User: The target is a DUF302 domain-containing protein from the bacterium Sulfobacillus benefaciens, and the binder is a 70-residue minibinder.
Target sequence: MRGRGCKGMDKPFVVYEVPANPDIAVDQLTSVITSRKLVQYLVVNHRRDMTDNGVVDPPWAYTVIFGNPGAGAKFMATSPRVVSDLPVRIGIHGDAHRSVLVYHRMEHLLGLHDERLLVAGKAVDQLVEDLCQTVGGQVLEDELQ
Starting binder sequence: GLSPEAREILRLALEVFRDLFIDPIEAFERETAAAGGGRRRRMEAELRHRQSRARGTLADLLAAFPALVQ

Modelled complex:
């Protein structure tokens, strides 16, 4: 982060654009997560769940919840309260032509709990950046200030 | 030297880096070694890419830790 522009240090969220609808983007993202030996805990299909509960014209959206249990254990051993903000979550929303991937920067979020987690949180952010770039994402640094 | 607090912060970052990058890359390396033919060659290229990203990540982590680079 600091070796490059540093605008991201003031931005709690990271946003990517993928040129595929959310159904395709979620399949691509979960495939990469599995290929990197991460544990996929849950995928929330918001449109399906909302439709099943009577919502008309629900958003096309997913939340992907994943992590590394070993790393999670180390974060929680240092600061147990981070359990409220782990595992990592990536939101996906969009339309027929593109998706936006968004997540809370872990350096920022974990650092709010305990500054001792800042550098380790940066490692998580580098991993998530790799995931987003691997599925063809392009970062949108100015869109969600 | 590093203070005891700085050493623990660094240890945590390096242990998490191992969990997120090193261990998965080693697992992929074993899978690559077990593959044959053209699939192995494609996996070897991907392995080199992942190793390069891991090296860049480690450099970024060390640069972000002032006691080590400042």
Which part of the target does the binder sit on?

Expert: It sits mainly on two target helices. One contributes Gly70, Ala71, Lys74, Phe75 and Thr78; the other runs from Arg116 to Gln133. Nearby loop residues such as Lys37 and Asn68 add to the edge. The middle is greasy, with Ala71, Val119, Ala120, Ala123, Val124 and Leu127. Around it lie positive charges (Arg36, Lys37, Lys74, Arg116, Lys122) and a negative patch at Glu129 and Asp130. Everything here, structures and outcomes alike, is computed; no assay has measured any of it.

User: And how does the starting binder meet that surface?

Expert: With two helices. On helix 1, Leu12, Val16 and Leu20 pack into the greasy middle, while Asp19 forms a salt bridge with target Lys74. On helix 2, Leu61 packs on Val119, Lys122 and Ala123, and Arg53 reaches the acidic patch. This starting design is the first current lead, and each variant is compared with whichever lead stands at the time.

User: Take p.Glu31Ala, then. Glu31 is near the end of helix 1. What happens when its charge goes?

Expert: The mutation is predicted to be neutral, so the current lead stays as it is. Glu31 forms a salt bridge with target Lys37, and Ala31 has no steady contact with the target. Elsewhere in the model, binder Arg53 swaps its salt bridge with Asp130 for contacts with Gln126 and Glu129. A likely reading is that a single charge pair at the rim adds little to predicted binding.

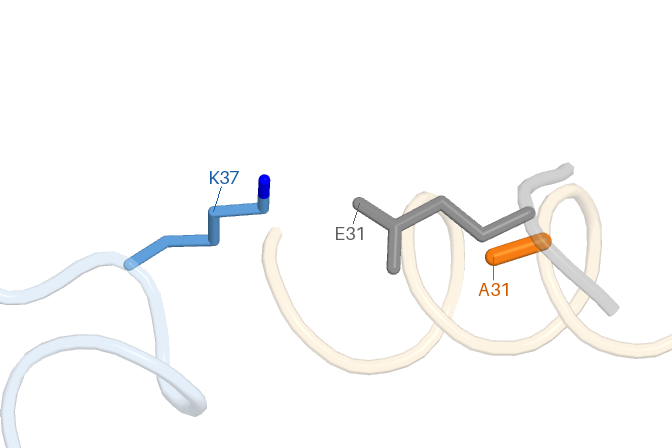
Close-up of p.Glu31Ala, with the old side chain in gray, the new one in orange and target residue Lys37 in blue. Dashes in these pictures mark polar contacts in a single prediction; only those that persist from model to model count as bonds in the text.

User: What about p.Arg53Phe on helix 2? Arg53 faces acidic residues, so this swaps a positive charge for an aromatic ring.

Expert: This variant scores above the starting design and becomes the current lead. Arg53 packs on target Asp130, forms a salt bridge with it and hydrogen-bonds to Gln133. Phe53 gives up both polar contacts and packs across Gln126, Glu129 and Asp130 instead. The model also loses the salt bridge between binder Glu46 and target Arg36, yet the variant still comes out ahead. The inference is that broad contact from a flat, nonpolar ring is worth more here than the charge pair.

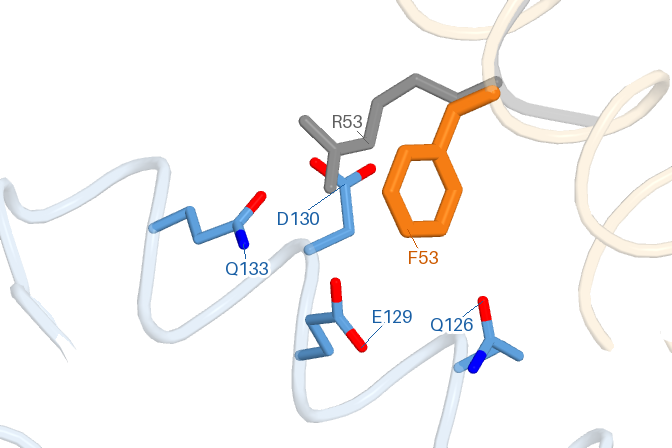
Close-up of p.Arg53Phe, with target residues Gln126, Glu129, Asp130 and Gln133 drawn.

User: Arg50 is one turn earlier on helix 2, close to target Arg36. Does p.Arg50Gln help by removing a like charge?

Expert: It is predicted to be neutral, and the current lead is kept. Arg50 packs on Arg36 despite the matching charges, and Gln50 packs there too, without the charge. The Glu46 salt bridge with Arg36 reappears in this model, while Phe53 loses its contact with Glu129. Perhaps the clash of charges costs little to begin with, since the side chain keeps the same neighbor either way.

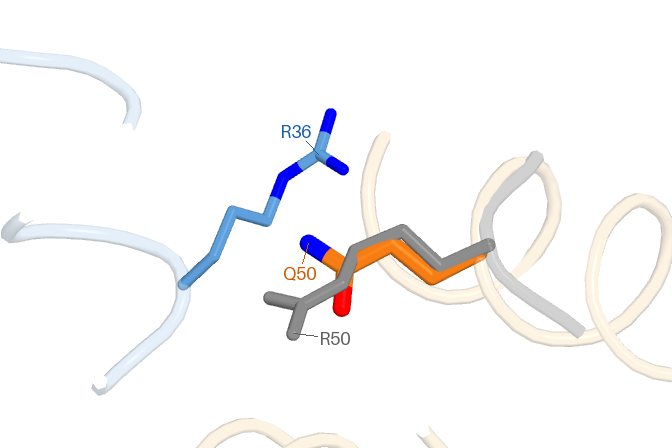
Close-up of p.Arg50Gln, with target residue Arg36 drawn.

User: Back at position 53, p.Phe53Tyr keeps the ring and adds a hydroxyl. How does it compare?

Expert: It scores level with the current lead, which therefore keeps Phe53. The phenylalanine packs on target Gln126, Glu129 and Asp130. Tyr53 still packs on Gln126 and Asp130, and it hydrogen-bonds to both the side chain and the backbone of Gln126, but it no longer packs on Glu129. The shared aromatic ring probably matters most, with the extra polar contacts roughly balancing the lost packing.

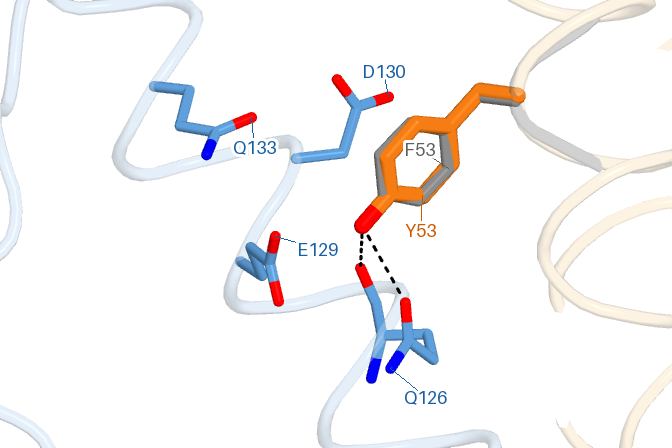
Close-up of p.Phe53Tyr, with target residues Gln126, Glu129, Asp130 and Gln133 drawn.

User: Leu61 sits further along helix 2, over Val119, Lys122 and Ala123. What does p.Leu61Tyr do?

Expert: It is predicted to be strongly deleterious, so leucine stays. Tyr61 still packs on Val119 and Ala123 and picks up Ala120, but it loses Lys122. Two contacts even appear elsewhere, from Glu46 to Arg36 and from Phe65 to Val119. The contact list alone would not foretell so large a drop; a plausible cause is that a bulkier side chain with a polar tip suits this spot less well than compact leucine.

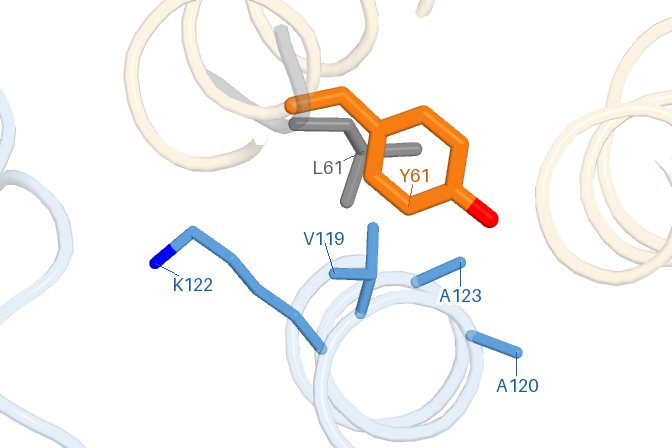
Close-up of p.Leu61Tyr, with target residues Val119, Ala120, Lys122 and Ala123 drawn.

User: And p.Leu61Lys, which puts a charge at the same place?

Expert: That variant also scores far below the current lead. Leucine's three contacts shrink to one, with Ala123. Nearby, Ala64 loses its packing on Lys122, and the hydrogen bond from binder His49 to Asp130 disappears. The likely problem is a positive charge in a largely greasy spot that already has target Lys122 beside it.

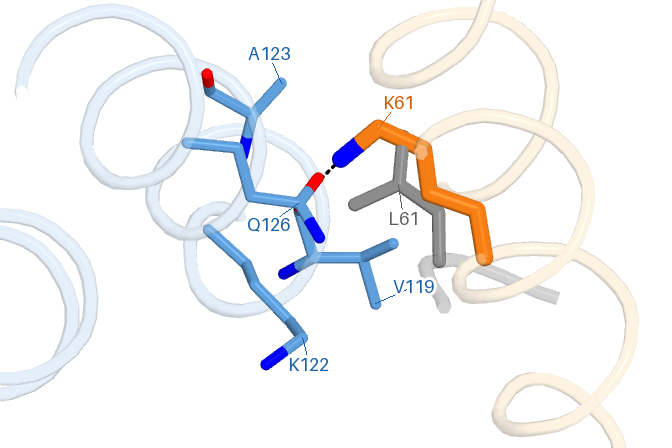
Close-up of p.Leu61Lys, with target residues Val119, Lys122, Ala123 and Gln126 drawn.

User: On helix 1, Ala13 is small and touches Val119 and Ala120. Does p.Ala13Val fill the space better?

Expert: The prediction puts it on a par with the current lead, so Ala13 remains. Val13 packs on the same two target residues as alanine. Small contacts are gained around it, from Asp19 to Gly70 and from Ala64 to Val119, without a clear change in rank. The site seems to accept a little more nonpolar bulk but draws no visible benefit from it.

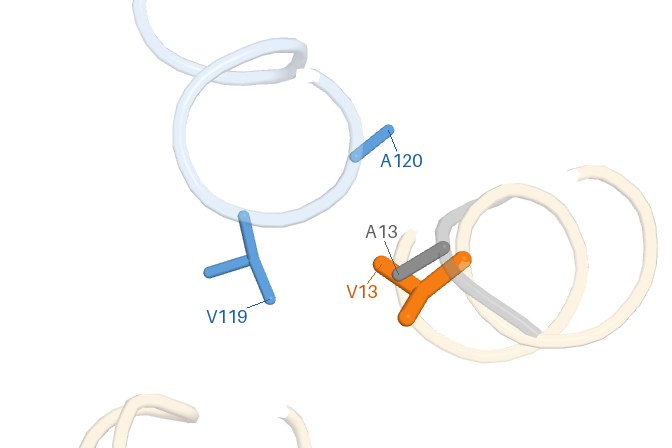
Close-up of p.Ala13Val, with target residues Val119 and Ala120 drawn.

User: Thr57 packs on Gln126 from helix 2. How does p.Thr57Ile fare, with its polar group replaced by a greasier side chain?

Expert: It is predicted to be deleterious, a plain drop though not among the largest, and threonine is retained. Ile57 packs on Gln126 just as Thr57 does. Around it, Leu20 loses Ala71, Phe53 loses Glu129 and His49 loses its hydrogen bond to Asp130, while Pro24, Glu46 and Phe65 each gain a target contact. With gains and losses mixed, the contacts don't settle why this variant falls behind.

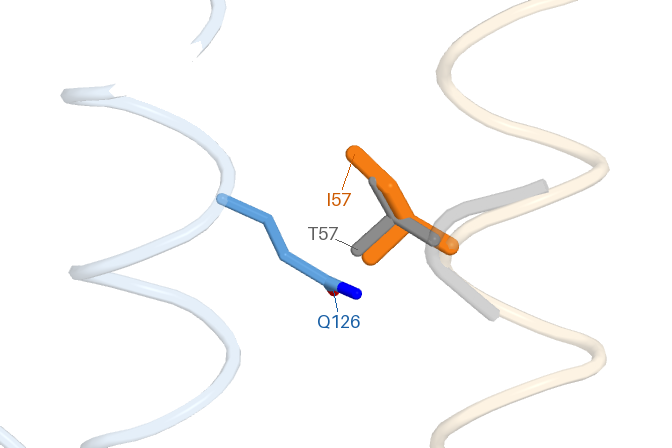
Close-up of p.Thr57Ile, with target residue Gln126 drawn.

User: Glu15 lies against Lys74 on helix 1. What if p.Glu15Asp shortens it while keeping the charge?

Expert: The mutation is predicted to be neutral, leaving the current lead in place. Both the glutamate and the aspartate pack on target Lys74. Since the negative charge and the contact both survive, a similar rank is unsurprising.

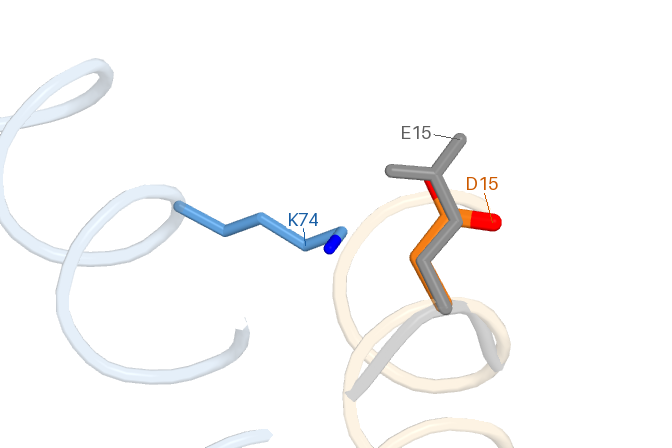
Close-up of p.Glu15Asp, with target residue Lys74 drawn.

User: The same shortening can be made on helix 2 with p.Glu46Asp, near Arg36. Is the answer the same?

Expert: Yes, this one also ranks about equal to the current lead, which keeps Glu46. In that lead, Glu46 makes only marginal contact with target Arg36, and Asp46 makes no steady contact at all. The model also drops the contacts of Asp19 and Leu20 with Ala71 and of His49 with Asp130, while Pro24 gains Lys37. The residue probably contributes little here, so shortening it costs little.

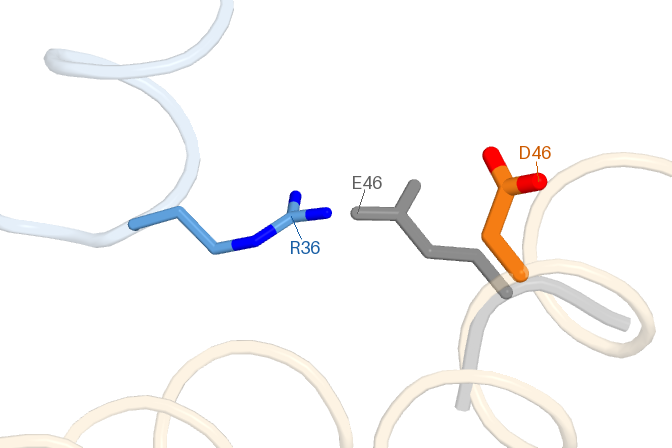
Close-up of p.Glu46Asp, with target residue Arg36 drawn.

User: Returning to position 13, p.Ala13Met brings in a longer, flexible side chain. Does that change the picture?

Expert: No clear change is predicted, and alanine is kept again. Ala13 touches Val119 and Ala120, whereas Met13 packs only on Val119. As with valine, extra nonpolar size appears to be tolerated without being rewarded.

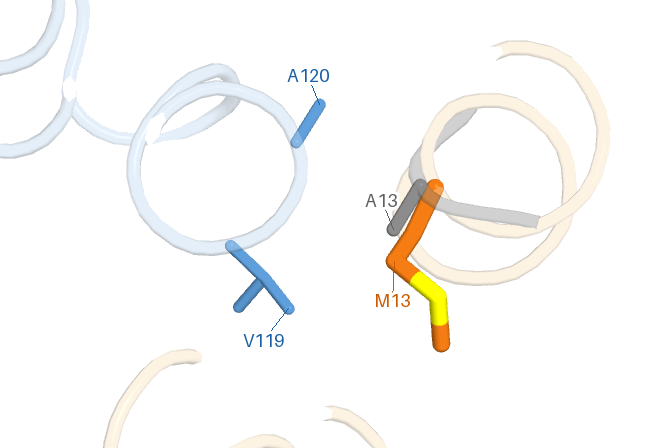
Close-up of p.Ala13Met, with target residues Val119 and Ala120 drawn.

User: Leu20 is on helix 1, surrounded by Asn68, Ala71, Val124 and Leu127. What does p.Leu20Lys do there?

Expert: It is predicted to be strongly deleterious, and the current lead retains leucine. Leu20 packs on all four of those target residues. With Lys20, the modelled complex no longer settles into a reliable arrangement, so its contacts can't be read. The probable reason is that a charged side chain is poorly suited to a pocket lined mostly with nonpolar groups.

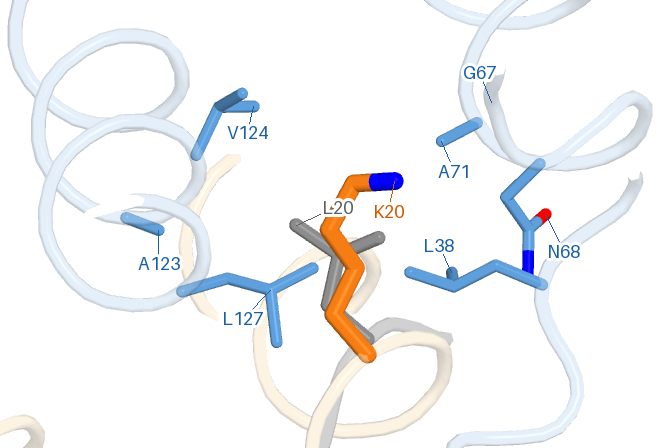
Close-up of p.Leu20Lys, with target residues Leu38, Gly67, Asn68, Ala71, Ala123, Val124 and Leu127 drawn.

User: Leu68, near the end of helix 2, packs on Val119. Could p.Leu68Tyr reach further?

Expert: It does reach further in the model, yet it scores about the same as the current lead, and Leu68 stays. Tyr68 keeps Val119, adds packing on Leu118 and forms a hydrogen bond with target Glu107. Binder Leu12 also gains contact with Leu117. Those additions bring no clear predicted advantage, perhaps because this end of the helix contributes only modestly.

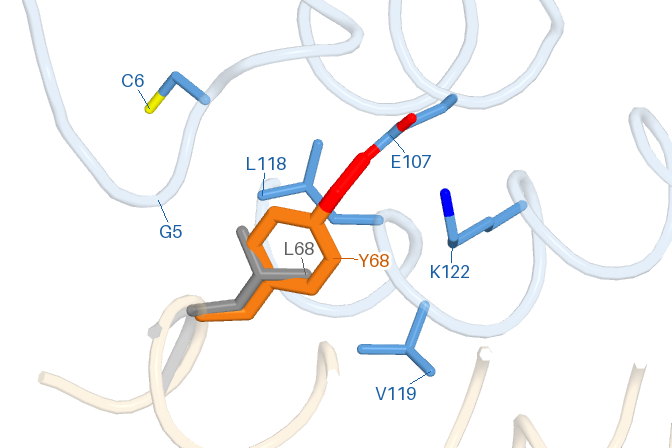
Close-up of p.Leu68Tyr, with target residues Gly5, Cys6, Glu107, Leu118, Val119 and Lys122 drawn.

User: Pro66 is also near that end of helix 2, but has no steady contact with the target. What does p.Pro66Arg do?

Expert: It is predicted to be beneficial, and the variant carrying it becomes the current lead, on top of p.Arg53Phe. Arg66 has no steady target contact either. Elsewhere, binder Glu8 gains a salt bridge with Arg116 and Leu12 gains packing on Leu117, while Leu68 loses Val119. Arginine suits a helix better than proline does, which may help the binder hold its shape, but the contacts don't show a direct cause.

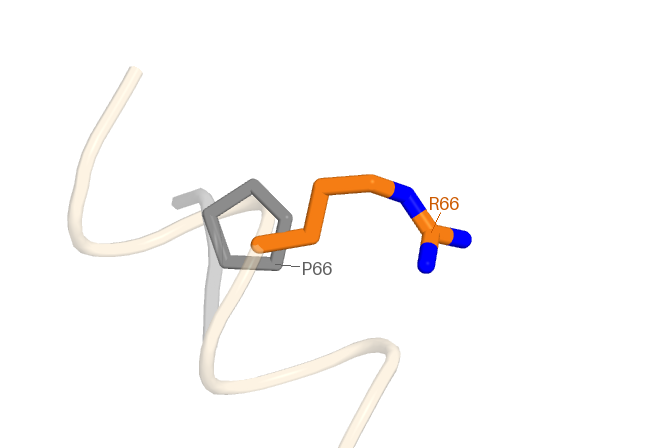
Close-up of p.Pro66Arg, where no target residue is close enough to be drawn.

User: Leu12 now packs on Lys74, Leu117 and Ala120 from helix 1. How does p.Leu12Trp, with its much larger ring, compare?

Expert: It scores below the current lead, a plain loss, so leucine is kept. Trp12 holds on to Lys74 but loses both Leu117 and Ala120. The large ring probably fits less well against the greasy part of this site than leucine does.

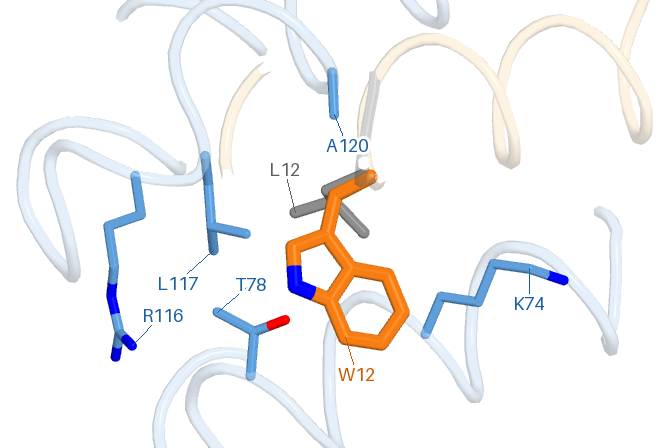
Close-up of p.Leu12Trp, with target residues Lys74, Thr78, Arg116, Leu117 and Ala120 drawn.

User: Asp19 has the richest set of polar contacts on helix 1. What becomes of them with p.Asp19Ile?

Expert: They go, yet the mutation is predicted to be neutral and the current lead keeps Asp19. The aspartate forms a salt bridge with Lys74, its side chain hydrogen-bonds to the backbone of Ala71, and its own backbone hydrogen-bonds to Asn68. Ile19 instead packs on Gly70, Ala71 and Lys74. In the same model, Glu15 forms a salt bridge with Lys74. Nonpolar packing may make up for the lost polar contacts.

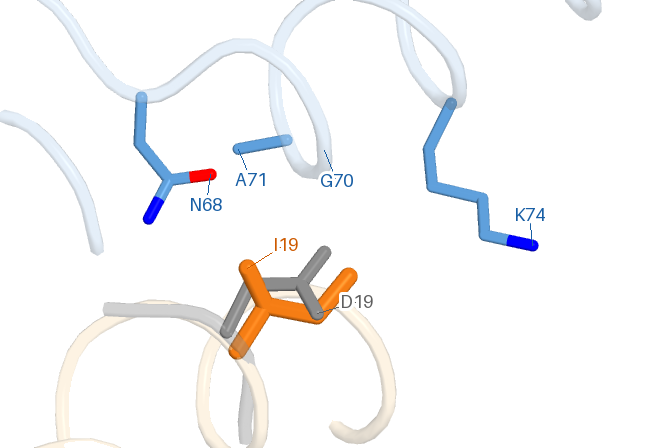
Close-up of p.Asp19Ile, with target residues Asn68, Gly70, Ala71 and Lys74 drawn.

User: Which design stands as the overall best?

Expert: The best is the starting design carrying p.Arg53Phe + p.Pro66Arg. It is predicted to score far above the start, and its modelled interface is confident. Whether it binds in reality is unknown.
Final binder sequence: GLSPEAREILRLALEVFRDLFIDPIEAFERETAAAGGGRRRRMEAELRHRQSFARGTLADLLAAFRALVQ

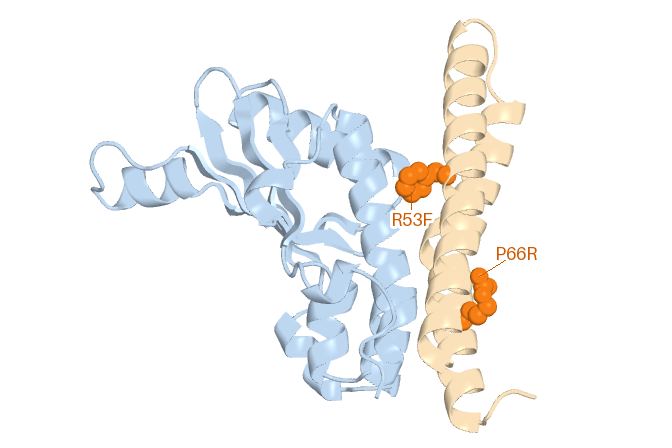
The whole final complex, with the target in pale blue, the binder in pale orange and the side chains that differ from the start as orange spheres.

User: What does this target want from a binder, then?

Expert: The predictions favor a greasy core above all. Leu20 against Ala71, Val124 and Leu127, and Leu61 against Val119 and Ala123, look like the key positions: lysine is heavily penalized at both, and tyrosine also fails at 61. Leu12 is best left as leucine, since tryptophan loses contacts there. Position 13 accepts alanine, valine or methionine about equally.

Beside the acidic patch, position 53 favors an aromatic ring. Phenylalanine outranks arginine, and tyrosine matches phenylalanine, so pairing opposite charges is not automatically the best choice. Nearby, Thr57 is worth keeping, although the reason isonleucine does worse is unclear.

The charged rim is more forgiving. Changes at Glu15, Asp19, Glu31, Glu46 and Arg50 all come out neutral, though each was tried alone, so removing several together could behave differently. Arginine at 66 is favored without touching the target, a reminder that a useful mutation need not sit at the interface. What to avoid is clearer: charge in the greasy core, and oversized rings where leucine already fits.